Student: The target is the cobalamin biosynthesis protein CbiX from Campylobacterales, possibly just one domain of it.

Target sequence: MKAIIFIAHGSKKDKSNNEFKALVENISKNVKTYELKKAAFLELASPSIEETALEFIKKGAKDISFYPFFLNSGKHVLIDLPEIIDGLKKEYKDINFTLLEHFGKSKRIEEIILSDIE

Starting minibinder: GLTERMREKLEEMFEEIEKKSGGPEVIYFIKRFKELFKIIEENPGISLVLQRRLIRLVRSLQVDVMEDEEIDEEEYDKQIDELLKEIKEEIAQ

Predicted starting complex, target first:
């Protein structure tokens, strides 16, 4: 069973969190490769990344992918997310965890921007 | 290990909070967070999920203090009490 967790930073302001959850819900309608799909947050909002991973493991996930919704390769992409995932690997050795490239590394990012401004 | 990096993160956050605010509610919650961290240090088998919940709660207080937001004392007490309960349950296993 394959799962994907879409990751945002999180905010104390519900609007930003709800916008991300709505985006993930809409994407999830068309996701074919993953049986379990949810939005999660690094900080300040629920659910957390690690709580969501645990939920999916309890539901029988053996492969969990993480998709970071960040534009840039900052501390969160280079340090914080790998650190959390390494902690999960140590606790759940029979689960395959994959950190996908973040949104800002998409080969289509330039096409999206040009479409929006032209 | 993880506990050492966690200590460094918590100490940085506590220092920043304390420099910004000396309010009695802030002092109270920092004291409670330090008590929770001491329990985690004494029980290294506590799960990643619970260890990170402490870090996330301290980060939440840090944001409130740095942005001069009102501190929801009831919610912080509730979250700290729930975390302590879950830590004790894991220790008892």
């Amino acid at each position: 069973m394959k799962a994907i967790i879409f990751i945002a930073h999180g905010s104390k302001k519900d609007k930003s969190n709800n916008e991300f959850k709505a985006l993930v819900e809409n994407i999830s309608k068309n996701v074919k490769t993953y049986e379990l799909k949810k939005a999660a947050f690094l900080e300040l909002a629920s659910p957390s990344i690690e709580e969501t991973a645990l939920e999916f493991i309890k539901k029988g996930a053996k492969d969990i992918s993480f998709y970071p919704f960040f534009l840039n390769s900052g501390k969160h992409v280079l340090i914080d997310l790998p650190e959390i995932i390494d902690g999960l690997k140590k606790e759940y050795k029979d689960i395959n965890f994959t950190l996908l490239e973040h949104f800002g590394k998409s080969k289509r990012i330039e096409e999206i921007i040009l479409s929006d401004i032209e | 290990g993880l506990t050492e990096r966690m200590r460094e993160k918590l100490e940085e956050m506590f220092e920043e909070i304390e420099k910004k605010s000396g309010g009695p509610e802030v002092i109270y919650f920092i004291k409670r967070f330090k008590e929770l961290f001491k329990i985690i240090e004494e029980n290294p088998g506590i799960s990643l999920v619970l260890q990170r919940r402490l870090i996330r709660l301290v980060r939440s207080l840090q944001v409130d203090v740095m942005e001069d937001e009102e501190i929801d004392e009831e919610e912080y007490d509730k979250q700290i009490d729930e975390l302590l309960k879950e830590i004790k349950e894991e220790i008892a296993q």

Tutor: All structures and outcomes here are computed, not measured, so any effect on binding may be mistaken.

Student: The first step is Q51R/E74K. What do those binder residues touch?

Tutor: Neither Gln51 in helix 3 nor Glu74 in helix 4 has a steady target contact. The pair outperforms the starting design in silico and becomes the template for further substitutions. The new side chains make no lasting contacts either, though added positive charge may suit this acidic site.

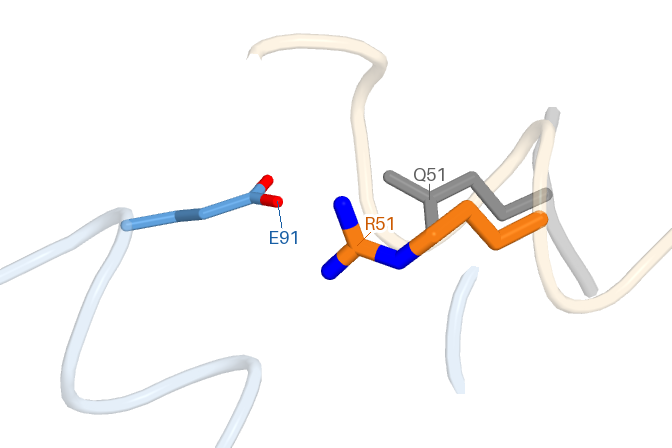
Binder substitution Q51R near target Glu91, with the old side chain gray, the new one orange and the target blue. Here and below, any dashes link polar atoms that lie close in one sampled model; some don't hold up in repeat predictions, and the text doesn't count them.

Student: What about I40F/S60R?

Tutor: Ile40 in helix 2 has no stable contact, while Ser60 in helix 3 hydrogen-bonds to target Lys12. This variant underperforms the template in silico. Phe40 adds no contact, Arg60 bonds to the target's Leu44 backbone instead, and binder Tyr76 also loses its hydrogen bond to Lys12. A long cation may disturb that lysine's surroundings.

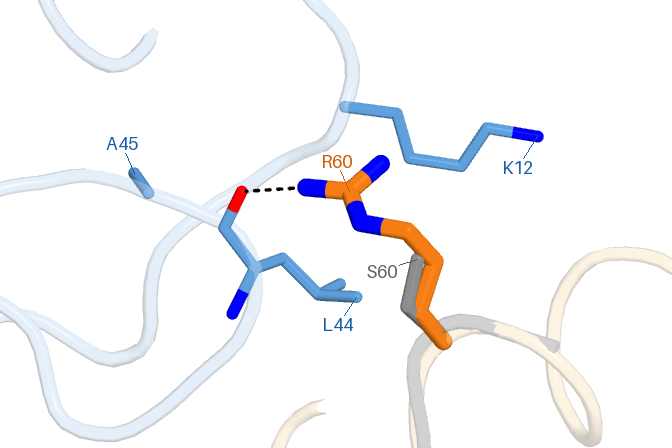
S60R with target Lys12, Leu44 and Ala45.

Student: And G23A/S47R, in the binder's loops?

Tutor: Gly23 makes no steady contact, and Ser47 only grazes target Glu91. In silico the variant outperforms the template and replaces it. Arg47 rests against Glu91, and binder Val49 gains contact with target Leu54. That snugger fit may help, though Ala23 could contribute without touching the target.

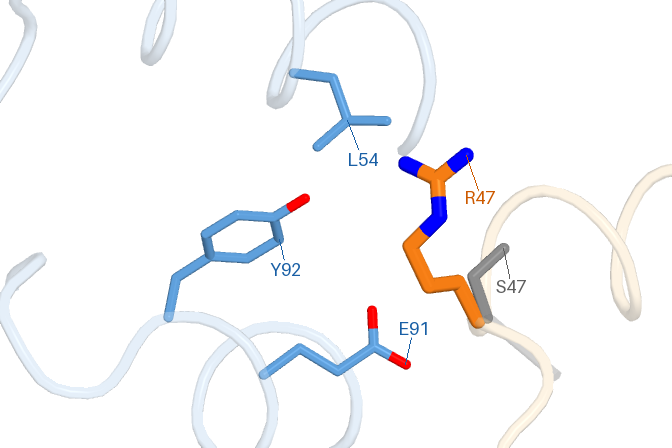
S47R with target Leu54, Glu91 and Tyr92.

Student: How does L48Y/I80V fare?

Tutor: Leu48 in helix 3 nestles against target Ile84, Gly87 and Leu88, its backbone bonding to Glu91; binder Ile80 has no regular contact. The pair underperforms badly in silico. Tyr48 keeps those contacts and Val80 adds none, but binder Arg52 loses its hydrogen bond to the target's Leu42 backbone. The bulkier ring may shift the helix.

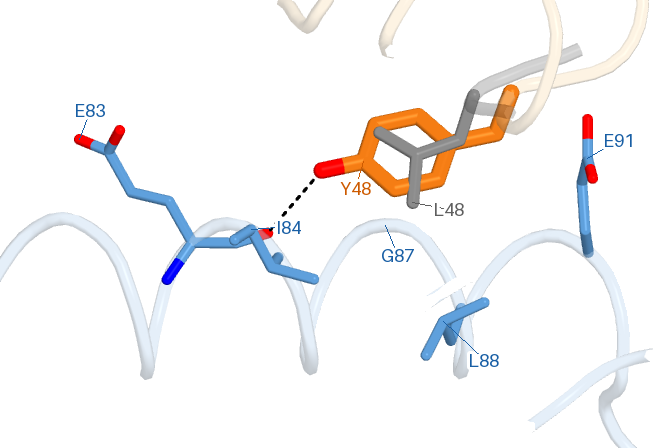
L48Y with target Glu83, Ile84, Gly87, Leu88 and Glu91.

Student: What happens with V49F/D64E?

Tutor: In helix 3, Val49 lies against target Glu50 and Leu54, and Asp64 forms a salt bridge with target Lys12. In silico, this underperforms by a wide margin. Phe49 trades Leu54 for target Glu51. Glu64 keeps the bridge, but binder Ser60 and Val63 lose contacts with Lys12, and Leu48 with target Ile84. Either larger side chain could be unsettling the fit.

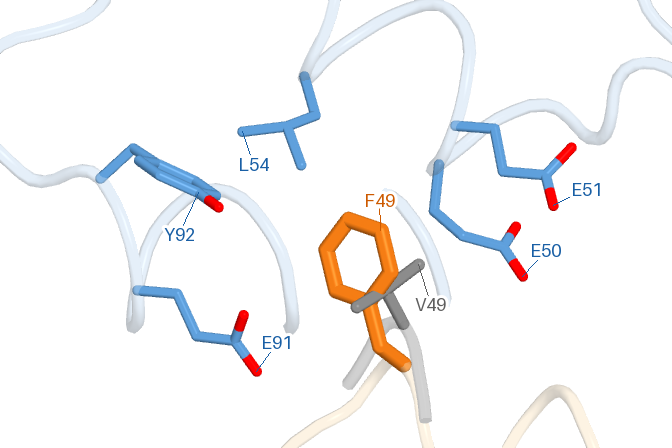
V49F with target Glu50, Glu51, Leu54, Glu91 and Tyr92.

Student: And M6E/R53K?

Tutor: Met6 in helix 1 has no consistent contact, and Arg53 in helix 3 just brushes target Glu51. The result outperforms the template in silico, so both substitutions carry forward. Their own contacts are unchanged, but binder Arg51 now forms a salt bridge with target Glu91 as Arg47 lets go of it. The benefit may be indirect.

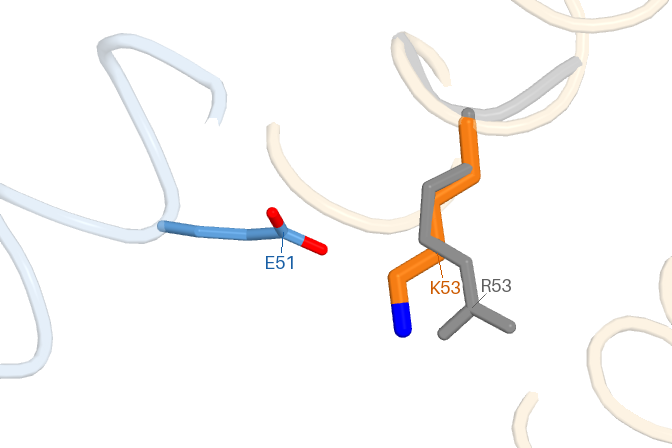
R53K with target Glu51.

Student: What does R52L/K53E do?

Tutor: Arg52 in helix 3 forms a salt bridge with target Glu50, leans on Ile84 and bonds to the Leu42 backbone. Binder Lys53 skims target Glu51. This step underperforms severely in silico, and no reliable binding arrangement emerges. Leucine cannot make arginine's polar bonds, and Glu53 may repel the target's glutamates.

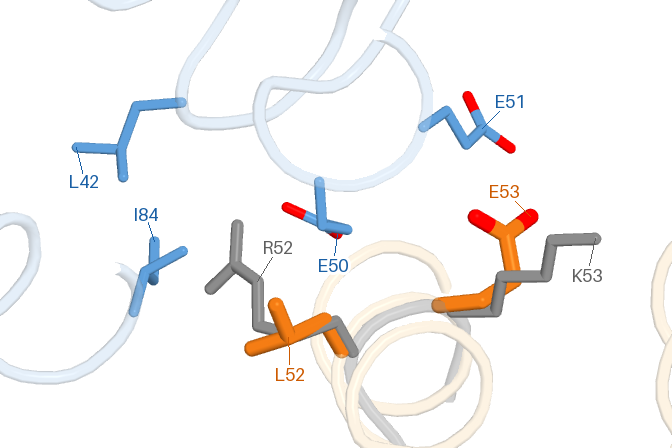
R52L/K53E overlaid on the template's pose, with target Leu42, Glu50, Glu51 and Ile84.

Student: How about R5F/R52S?

Tutor: Arg5 in helix 1 forms a salt bridge with target Glu83, and Arg52 links target Glu50, Ile84 and Leu42. The variant underperforms in silico. Phe5 touches target Ile79 and Glu83, while Ser52 hydrogen-bonds to Glu50 but misses Leu42 and Ile84. These contacts apparently cannot make up for the lost charge pairing.

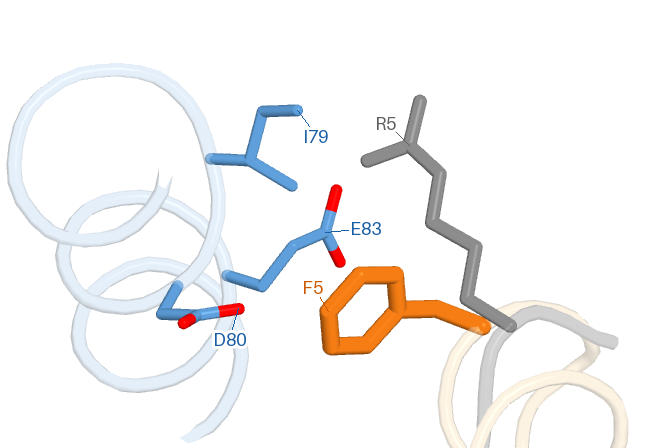
R5F with target Ile79, Asp80 and Glu83.

Student: And R52M/S60Q?

Tutor: These replace the binder's partners for target Glu50 and Lys12. Together they underperform heavily in silico. Met52 still touches target Glu50 and Ile84 but makes no polar bonds, and Gln60 only grazes target Leu44. Binder Arg56 and Tyr76 lose hydrogen bonds too, suggesting that a greasy chain cannot sustain this polar network, though Gln60 may share the blame.

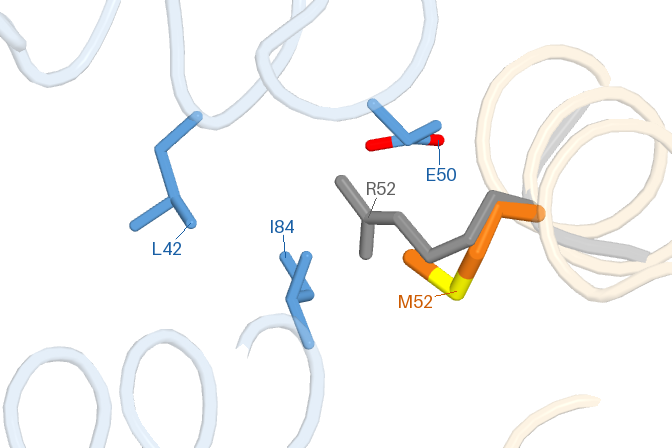
R52M with target Leu42, Glu50 and Ile84.

Student: What about R52H/Y76F?

Tutor: Arg52 pairs with target Glu50, and Tyr76 in helix 4 hydrogen-bonds to target Lys12. In silico, the template outperforms this variant. His52 bonds to Glu50 but misses target Leu42 and Ile84, and Phe76, lacking the hydroxyl, hardly meets Lys12. Binder Arg56 swaps backbone bonds to target Phe41 and Ala45 for a bridge to Glu50, possibly a poor trade.

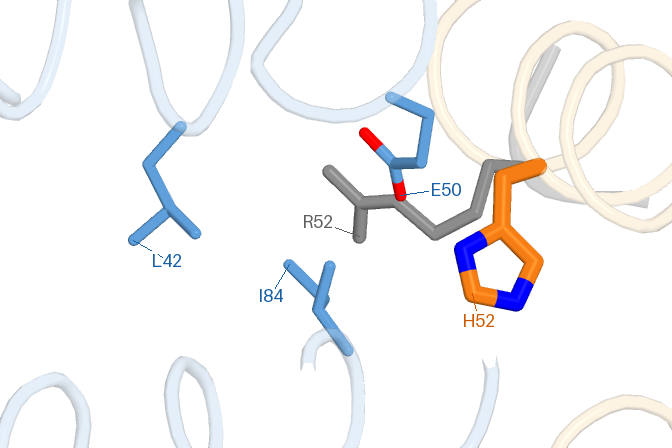
R52H with target Leu42, Glu50 and Ile84.

Student: How does V63E/D64Y compare?

Tutor: Val63 in helix 3 sits against target Lys12 and Leu44, beside binder Asp64's bridge to that lysine. The pair greatly underperforms in silico. Both new residues touch Lys12, but the bridge passes to binder Glu69, and Ser60 and Tyr76 lose their hydrogen bonds. The lysine seems to need precisely placed partners.

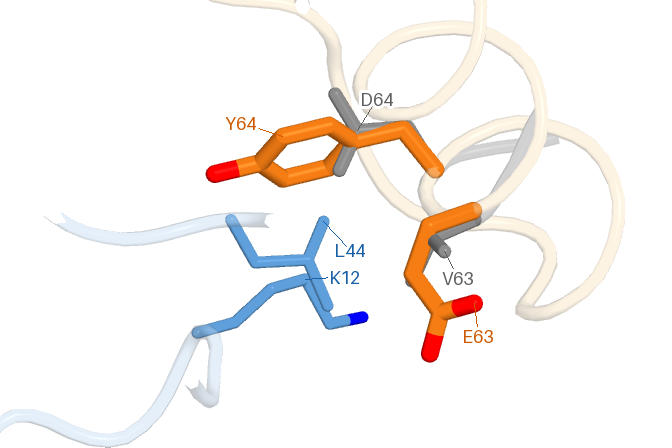
V63E/D64Y with target Lys12 and Leu44.

Student: And K9R/D64N?

Tutor: Lys9 in helix 1 forms a salt bridge with target Asp80, as Asp64 does with target Lys12. This one underperforms in silico. Arg9 switches to target Glu43. Neutral Asn64 only hydrogen-bonds to Lys12, and binder Ser60 and Tyr76 release it, so the aspartate may help position the lysine.

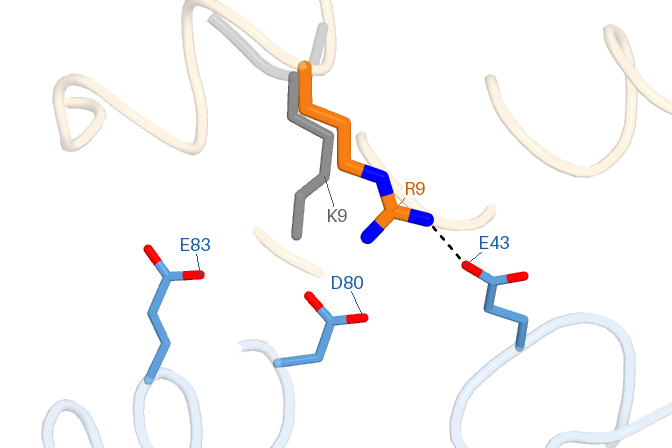
K9R with target Glu43, Asp80 and Glu83.

Student: What comes of R52I/D64E?

Tutor: Arg52 and Asp64 bridge to target Glu50 and Lys12, respectively. In silico the variant underperforms drastically, and its placement on the target is uncertain. As with leucine, a nonpolar residue at 52 probably removes an anchor, though the longer Glu64 may also matter.

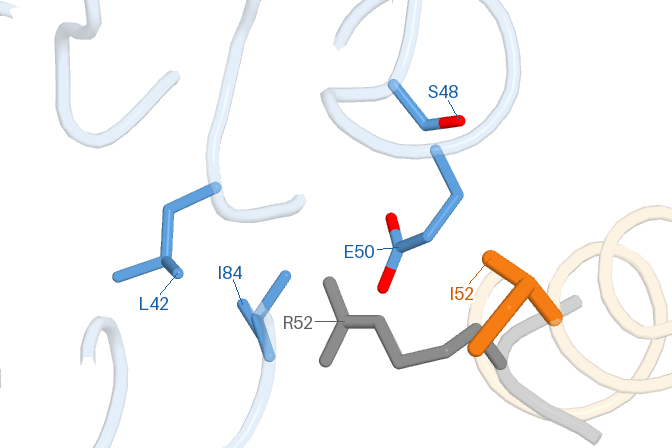
R52I with target Leu42, Ser48, Glu50 and Ile84.

Student: And L48Y/I87L?

Tutor: Leu48 covers target Ile84, Gly87 and Leu88; binder Ile87 in helix 4 has no steady contact. The combination underperforms sharply in silico. Leu87 adds no contact, Tyr48 loses Ile84, and binder Lys9 and Arg51 lose their salt bridges, although Lys53 gains one. Arg52 again releases the target's Leu42 backbone. That recurrence suggests tyrosine is too bulky here.

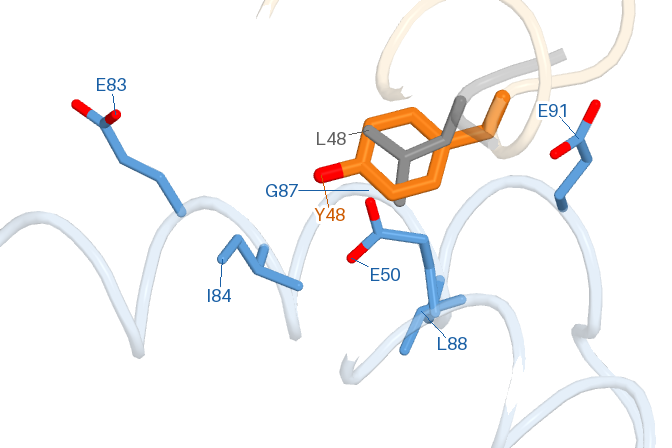
L48Y with target Glu50, Glu83, Ile84, Gly87, Leu88 and Glu91.

Student: What about R56K/S60E?

Tutor: Arg56 in helix 3 hydrogen-bonds to the target backbone at Phe41, Leu42 and Ala45, while Ser60 bonds to target Lys12. In silico, the template far outperforms this variant. Lys56 bridges to target Glu50 but loses the backbone bonds, Glu60 scarcely reaches Lys12, and binder Tyr76 lets go of it. Arginine's broad hydrogen-bonding head probably matters beyond its charge.

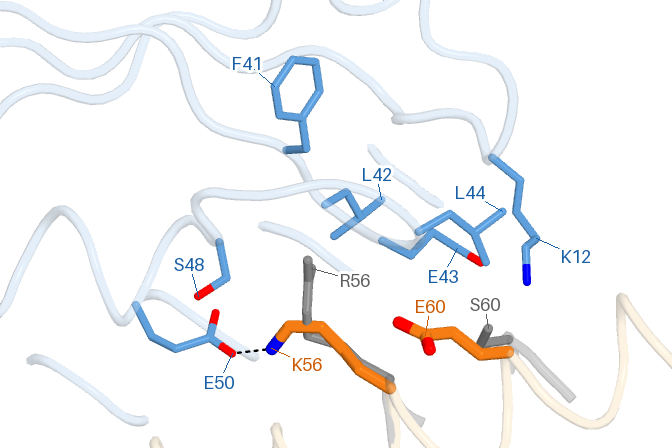
R56K/S60E with target Lys12, Phe41, Leu42, Glu43, Leu44, Ser48 and Glu50.

Student: And R5K/Y76L?

Tutor: Arg5 pairs with target Glu83, and Tyr76 with target Lys12. The step underperforms in silico. Lys5 preserves the bridge and binder Lys53 gains one to target Glu51, but Leu76 loses steady contact. The missing hydroxyl is a plausible cause, as with Phe76.

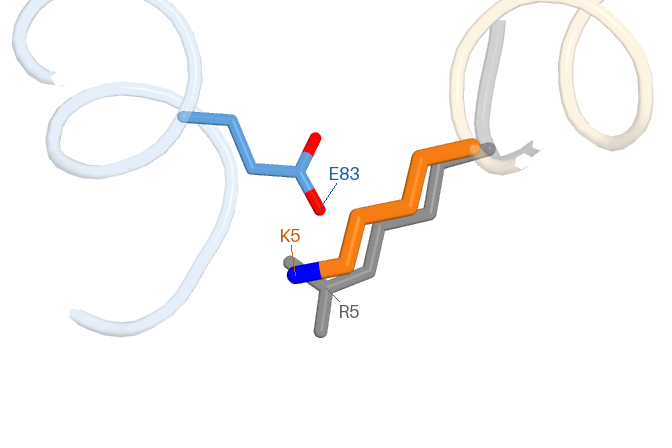
R5K with target Glu83.

Student: Which design is best overall?

Tutor: The template carrying M6E/G23A/S47R/Q51R/R53K/E74K. It far outperforms the start in silico, with a confidently modelled interface.

Its sequence: GLTEREREKLEEMFEEIEKKSGAPEVIYFIKRFKELFKIIEENPGIRLVLRRKLIRLVRSLQVDVMEDEEIDEKEYDKQIDELLKEIKEEIAQ

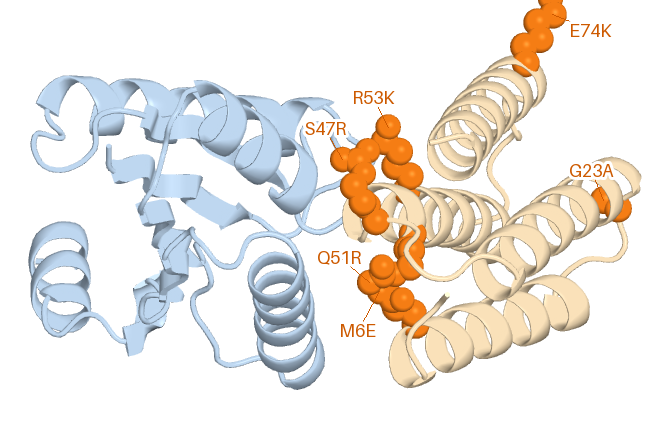
The final complex, with the target pale blue, the binder pale orange and the substituted side chains as orange spheres.

Student: So what does this target want from a binder?

Tutor: Substitutions came in pairs, so individual roles are inferred. The predictions favor a helix 3 with arginine at 52 for target Glu50 and the Leu42 backbone, and at 56 for the backbone of Phe41, Leu42 and Ala45. They favor compact hydrophobic Leu48 and Val49 against the target's helices, and Ser60, Val63, Asp64 and Tyr76 around target Lys12. Binder Arg5, Lys9, Arg51 and Arg59 supply positive partners for target Glu83, Asp80, Glu91 and Glu43, respectively.

The modelled gains come from the edges of the interface or beyond, with its core left intact. The predictions argue against aromatic rings at 48 or 49, replacing Arg52 or Arg56, larger residues at 60, and disturbing the polar partners of target Lys12.